Designing a minibinder against an Aquificaceae cytochrome c

A leucine set between a proline and an arginine marked this site on a cytochrome c from Aquificaceae, a largely helical surface mixing hydrophobic and charged side chains. All structures and outcomes here came from prediction rather than measurement, and real binding may differ.

Target sequence: MRFLLVMLLSSISLFAQENLTMKQVMQLVNQSAVKVLEGFLLNNDRMVIEGAREIAEHPKPAGGPLRYIEPSKREEFVKLVRGFEEQVHGGSQRIIELMKEGKREEAFKEYFRVLQGCTACHRIFRDGR

Starting binder, 63 residues: SEYEEMKREFVAFMAESRREKRRQAAEAAGDEEGLLEPDEPTPEELAQQQELFPIYLRYMAGQ

The predicted pose of the binder on its target:
């Protein structure tokens, strides 16, 4: 009974993540970014690492990102996406590594660079630049 | 295959991108007749699309 319920709940969560819109994905990433900040402010290394892992491993929106990008900007998005992914997802992986090495101040500087990647992409592709 | 499906989706997204760019340019120029032009890519547009597909593929694969 308990194992069946746990397996069912896990399956439901997986299906929900696979059908997420871009807005829902960004809400999840936002929650994870706040968790990372809270972890730094509370000196809670586990919370920082968990939040950073959630950013690095966030689901992609259903049907991929291009359907959510204003059509005339899709080529620009493809050209820039590798840099944004490195700054955000790669940076989040580096936060995890730095925290495990006890380099908390360096991890916080990397967190700021991750946020810069988030806002740069939003400025170009969400906020009408 | 999954690769071929992703390629077809990418091609469709790029065609829509070109159509919208042409529509915006026509609207800005006041050229209502430009909205009726065929939606074929120029050789340059096709080459650019082909250069972008590997980048998109790596992103979708999680790289």
């Amino acid at each position: 009974m308990r194992f069946l319920l746990v397996m069912l709940l896990s399956s439901i969560s997986l299906f929900a993540q696979e059908n997420l819109t871009m807005k829902q994905v960004m809400q999840l990433v936002n929650q994870s970014a706040v968790k990372v900040l809270e972890g730094f402010l509370l000196n809670n290394d586990r919370m920082v690492i968990e939040g950073a892992r959630e950013i690095a491993e966030h689901p992609k929106p259903a049907g991929g990102p291009l359907r959510y990008i204003e059509p005339s900007k899709r080529e620009e998005f493809v050209k820039l996406v590798r840099g944004f992914e490195e700054q955000v997802h790669g940076g989040s992986q580096r936060i995890i590594e730095l925290m495990k090495e006890g380099k908390r101040e360096e991890a916080f500087k990397e967190y700021f660079r991750v946020l810069q990647g988030c806002t740069a992409c939003h400025r170009i592709f969400r906020d009408g630049r | 295959s999954e690769y071929e499906e992703m390629k077809r989706e990418f091609v469709a997204f790029m065609a829509e991108s070109r159509r919208e760019k042409r529509r915006q340019a026509a609207e800005a120029a006041g050229d209502e007749e430009g909205l009726l032009e065929p939606d074929e890519p120029t050789p340059e547009e096709l080459a650019q699309q082909q250069e972008l597909f590997p980048i998109y593929l790596r992103y979708m694969a999680g790289q």

The binder's first helix lay along target Leu66, Arg67, Pro71 and Arg74, while its third covered target Val78 and its neighbours. Each trial made substitutions in the working design, the best binder so far, and was compared with it.

The binder was first changed by Phe13→Asp, and what followed was an enhancement of predicted binding. In the first helix, phenylalanine had rested against target Leu66, Arg67 and Arg74. Aspartate still touched Leu66 and Arg67, added a salt bridge to Arg67, and hydrogen-bonded to Arg74 through its backbone. An acid probably suited this arginine-lined patch better than a ring. The variant became the working design.

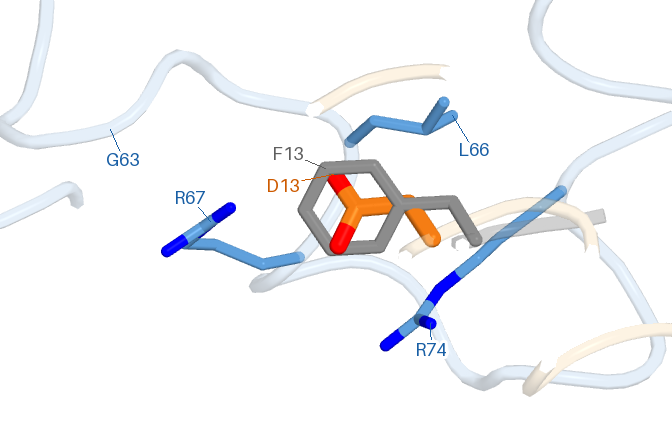
Phe13→Asp beside target Leu66, Arg67 and Arg74, with the old side chain gray, the new one orange and target residues blue. In every panel, a dashed line is a polar contact in that particular model; the text goes by what most predictions agree on, which may be fewer bonds.

With Glu9→Asp/Ser17→Ala/Gln48→Asn/Ile55→Leu in place, the modelled binder plausibly bound better. Asp9 formed a salt bridge with target Arg67, which the longer glutamate had only grazed, and Asn48 gained a hydrogen bond to target Glu75. Ala17 lost serine's hydrogen bond to the target's Pro71 backbone but nestled against that residue, while Leu55 loosened contact with target Val78. No single substitution could be credited, and all four were carried forward.

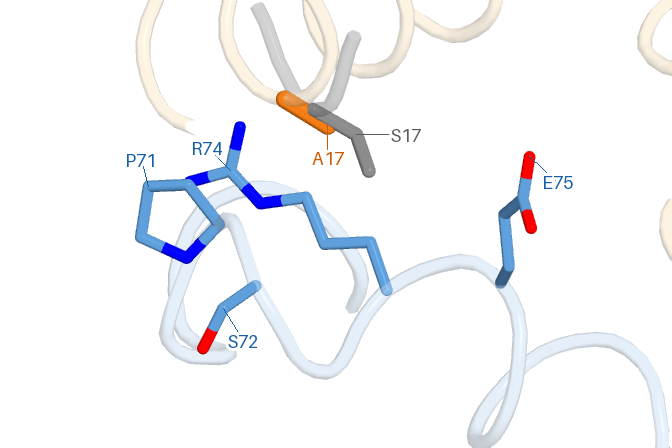
Ser17→Ala near target Pro71, Ser72, Arg74 and Glu75.

The Asp9→Glu/Asp13→Phe/Pro41→Val/Pro43→Glu variant's predicted affinity decreased sharply. Restoring the original residues at 9 and 13 removed both salt bridges to target Arg67, the likeliest cause. The two prolines lay outside the interface, although replacing them could have affected the fold.

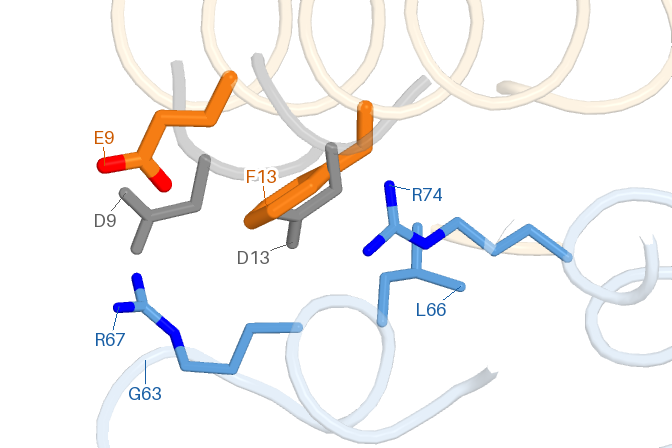
Asp13→Phe and Asp9→Glu near target Leu66, Arg67 and Arg74.

Next came Glu37→Ala/Asn48→Gln/Pro54→Ala/Leu55→Pro, and a severe impairment of predicted binding followed. The model could not place this variant reliably, so its contacts were unknown. Asn48 had bonded to target Glu75, and Leu55 had brushed target Val78 and Arg82. Proline lacks a backbone amide hydrogen, and moving it to 55 may have distorted the third helix.

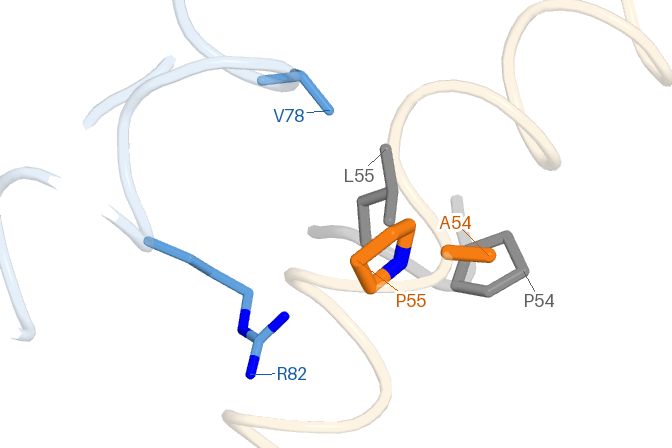
Leu55→Pro and Pro54→Ala, laid onto the earlier pose near target Val78 and Arg82.

With Asp13→Gly/Glu16→Ser/Ala17→Leu/Tyr56→Phe, the binder was expected to bind far worse, and its position became uncertain. The acids that had paired with target Arg67 and Arg74 from positions 13 and 16 were gone. Glycine may also have weakened the helix, and leucine may have crowded target Pro71. Phe56 removed only a hydroxyl from the ring beside target Leu66.

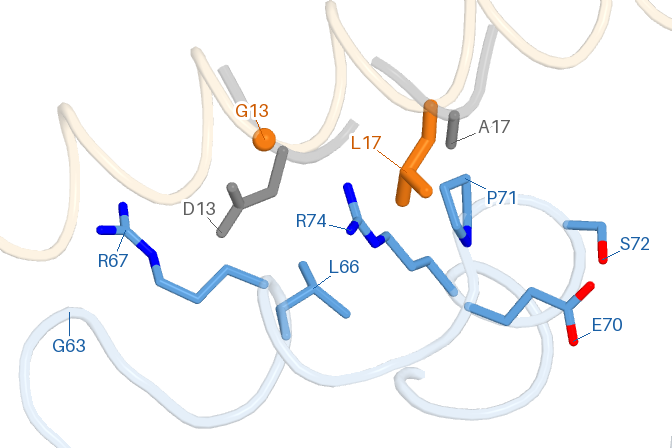
Ala17→Leu and Asp13→Gly, laid onto the earlier pose near target Leu66, Arg67, Pro71 and Arg74.

For Asp13→Thr/Leu52→Pro/Arg58→Asp/Tyr59→Phe, computed affinity fell steeply, with no dependable docking arrangement. Threonine could not supply a charge for target Arg67, and proline replaced a helical leucine that had covered target Val78. Any benefit from an acid near target Arg82, or any effect of losing the binder's Tyr59 hydroxyl, could not be separated out.

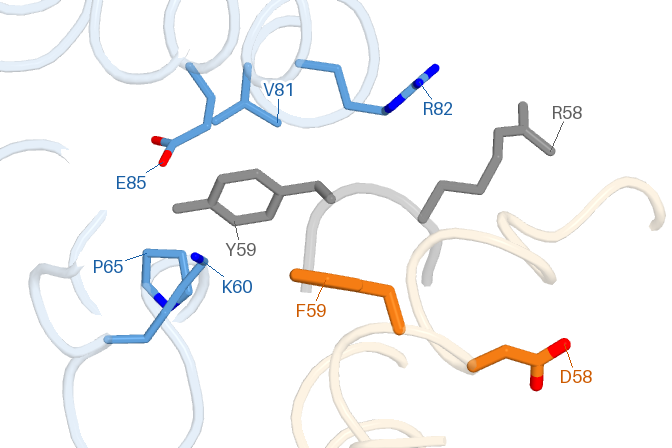
Tyr59→Phe and Arg58→Asp, laid onto the earlier pose near target Pro65, Val81, Arg82 and Glu85.

The single substitution Ala61→Met had essentially no net effect on predicted binding. Neither side chain, at the end of the third helix, made lasting contact with the target, so the added hydrophobic bulk had nothing to cover. It was not kept.

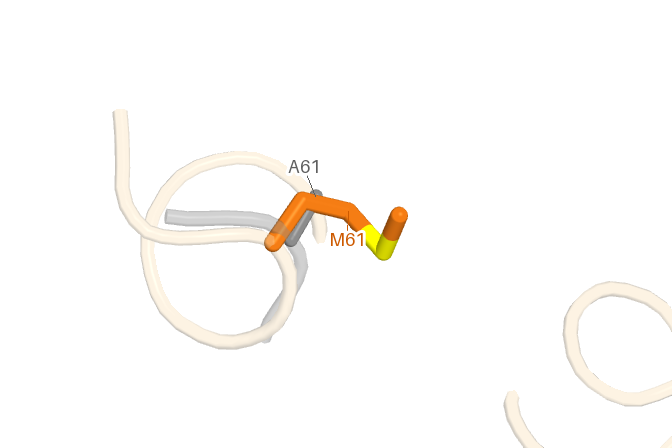
Ala61→Met, with no target residue close enough to draw.

With Gln24→Arg in place, the modelled binder plausibly bound about the same. In the working design, this first-helix glutamine had no persistent partner. Arginine reached target Glu70 with a salt bridge and Ser72 with a hydrogen bond. Such pairs at an exposed edge may barely repay the cost of displacing water. The working design stood.

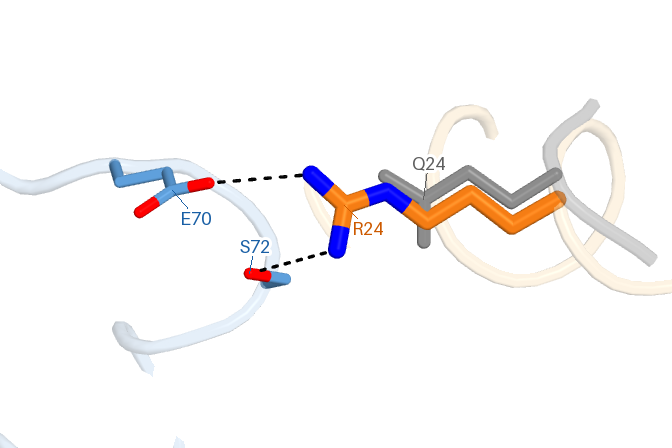
Gln24→Arg beside target Glu70 and Ser72.

The Gln24→Arg/Glu37→Ala/Asp39→Asn/Pro54→Glu variant's predicted affinity increased. Arg24 again paired with target Glu70, but it had not helped alone, and the other three positions stayed clear of the target. Contacts therefore did not explain the gain, though removing two loop acids and a helical proline may have steadied the binder. This became the working design.

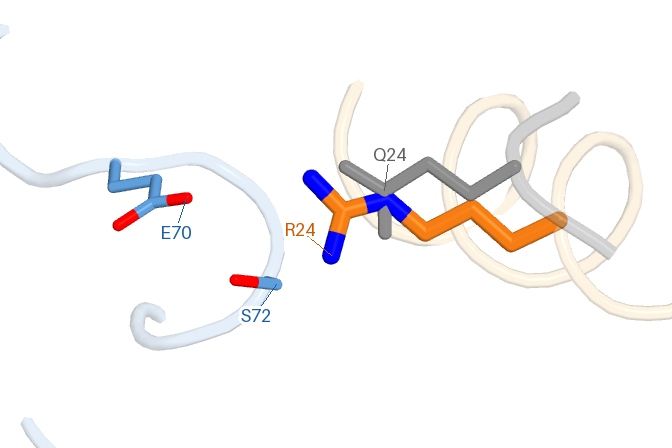
Gln24→Arg and the target residues Glu70 and Ser72.

The binder was then changed by Phe10→Val/Asp13→Tyr/Glu20→Arg/Arg24→Gln. Predicted binding was greatly impaired, and no trustworthy complex emerged. The first helix gave up the ring that had met target Leu66, along with side chains that had bridged to target Arg67 and Glu70, while its neighbour to target Pro71 reversed charge. Tyrosine at 13 probably shared phenylalanine's poor match.

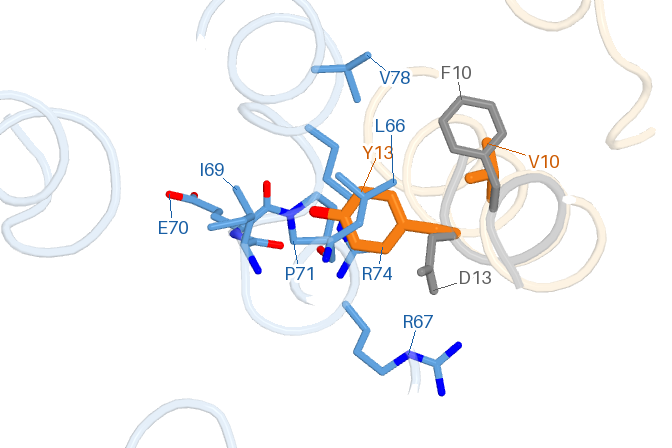
Asp13→Tyr and Phe10→Val, laid onto the earlier pose near target Leu66, Arg67 and Arg74.

With Glu5→Asp/Arg24→Met/Leu52→Tyr/Gln63→Arg, the binder was expected to bind far worse. Met24 lost the bridge to target Glu70, and Asp5 remained outside the interface. Tyr52 kept leucine's partners and hydrogen-bonded to target Lys79. The terminal Arg63 engaged target His58 and Glu85 but approached the positive charge of target Lys60. Repulsion may have contributed, yet the contacts hardly explained so large a drop.

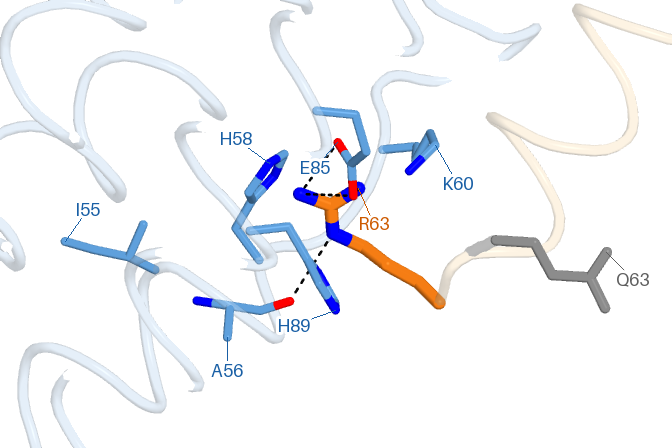
Gln63→Arg near target His58, Lys60 and Glu85, with the old binder laid onto the new pose.

Computed affinity for Phe10→Tyr/Glu20→Phe/Leu52→Thr/Tyr59→Gln decreased greatly. Tyr10 and Phe20 retained contact with target Leu66 and Pro71 respectively, though the bridge to target Glu70 vanished. In the third helix, Thr52 only skimmed target Val78. Gln59 touched just target Arg82, where tyrosine had also spanned Lys60, Pro65, Val81 and Glu85. Lost hydrophobic coverage was the likely cost.

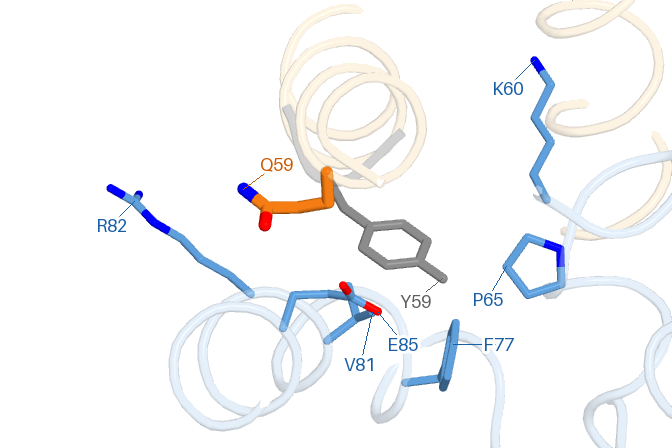
Tyr59→Gln near target Lys60, Pro65, Val81, Arg82 and Glu85.

After Glu2→Asp/Leu52→Ser/Leu55→Arg/Arg58→Lys, what followed was an impairment of predicted binding. Leu52 had lain across target Glu75, Val78 and Lys79, whereas the small, polar serine scarcely reached Val78, probably explaining the decline. Arg55 remained marginal, Lys58 kept a positive charge beside target Arg82, and Asp2 was out of reach.

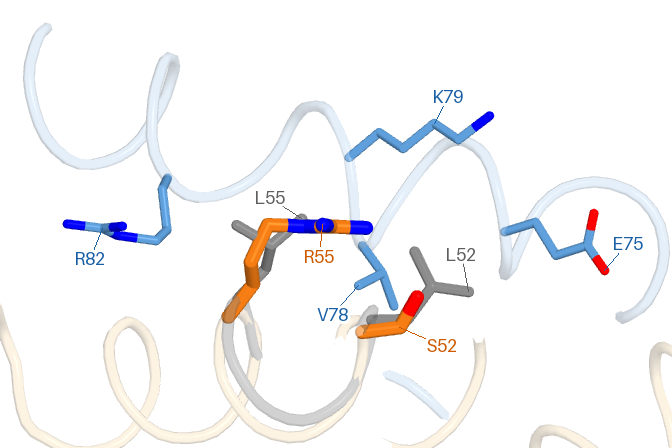
Leu52→Ser and Leu55→Arg near target Glu75, Val78, Lys79 and Arg82.

With Glu5→Asp/Asp9→Ile/Tyr59→Met/Gln63→Met in place, the modelled binder plausibly bound worse. Ile9 forfeited a salt bridge to target Arg67, and Met59 kept only target Val81 from tyrosine's broad footprint. Met63 picked up target Lys60 and Glu85, apparently too little to compensate, while position 5 again touched nothing.

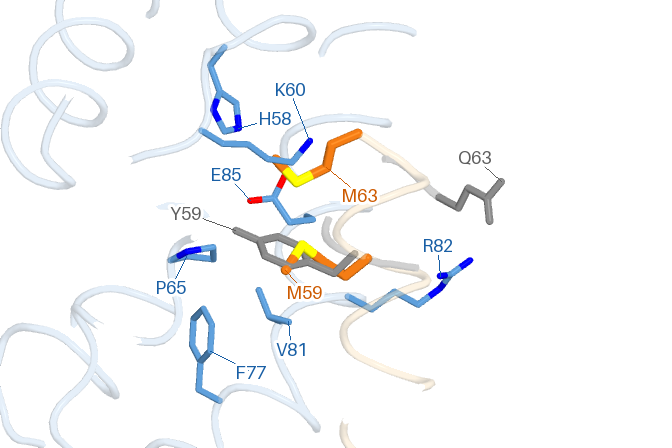
Tyr59→Met and Gln63→Met near target Lys60, Pro65, Val81 and Glu85.

The Glu16→Tyr/Arg24→Tyr/Tyr56→Asn/Arg58→Tyr variant's predicted affinity dropped sharply, and its placement was unreliable. Tyrosines replaced the charged partners of target Arg74 and Glu70, as well as the arginine beside target Arg82. Asparagine was probably too small and polar to replace the binder's Tyr56 against target Pro65, Leu66 and Val78.

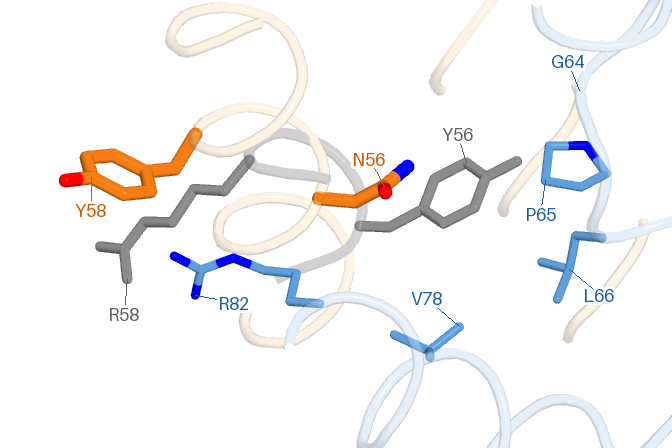
Tyr56→Asn and Arg58→Tyr, laid onto the earlier pose near target Pro65, Leu66, Val78 and Arg82.

The binder was changed by Asp13→Ala/Gln49→Glu/Gln50→Arg/Leu55→Glu, and predicted binding was impaired. Ala13 kept the backbone hydrogen bond to target Arg74 but lost the salt bridge to Arg67, and the binder's Asp9 lost its bridge too. Glu55 gained one to target Arg82, apparently without making up the difference. Positions 49 and 50 stayed off the target.

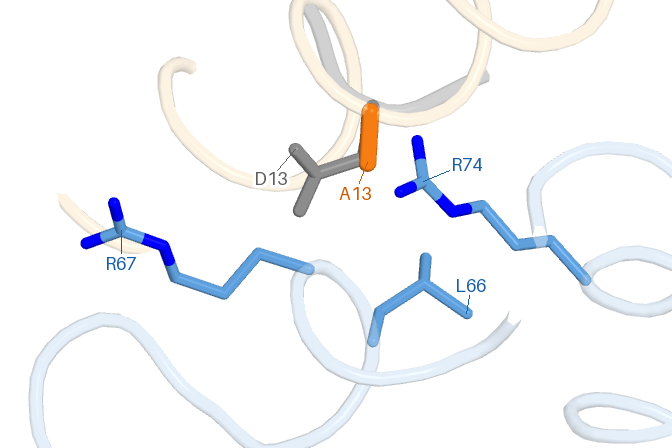
Asp13→Ala beside target Leu66, Arg67 and Arg74.

The best design overall came from the ninth trial and was predicted to bind far better than the start, with a confidently modelled interface. It carried Glu9→Asp/Phe13→Asp/Ser17→Ala/Gln24→Arg/Glu37→Ala/Asp39→Asn/Gln48→Asn/Pro54→Glu/Ile55→Leu.

Final sequence: SEYEEMKRDFVADMAEARREKRRRAAEAAGDEEGLLAPNEPTPEELANQQELFELYLRYMAGQ

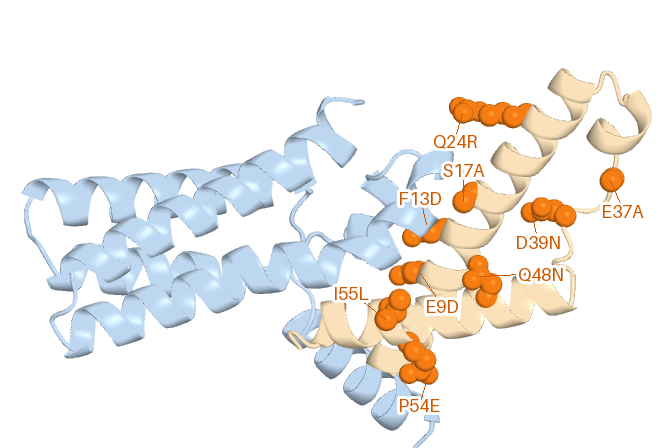
The final complex, with the target pale blue, the binder pale orange and side chains that differ from the start as orange spheres.

The predictions favored short acids at binder positions 9 and 13 facing target Arg67, with Asp13 the only gain traced to a single substitution. The favored first helix also held Glu16 against target Arg74, a small Ala17 against Pro71 and Phe10 against Leu66. Arg24 paired with target Glu70 but brought no clear benefit alone.

On the third helix, the predictions favored hydrophobic coverage: Leu52 over target Val78, Tyr56 against Pro65 and Leu66, and Tyr59 across Pro65 and Val81. These preferences were inferred from combined substitutions. They argued against uncharged residues at 13, small polar ones at 52, giving up the rings at 56 and 59, and prolines at 52 or 55. Extra contacts at the edges did not make up for weakening this core.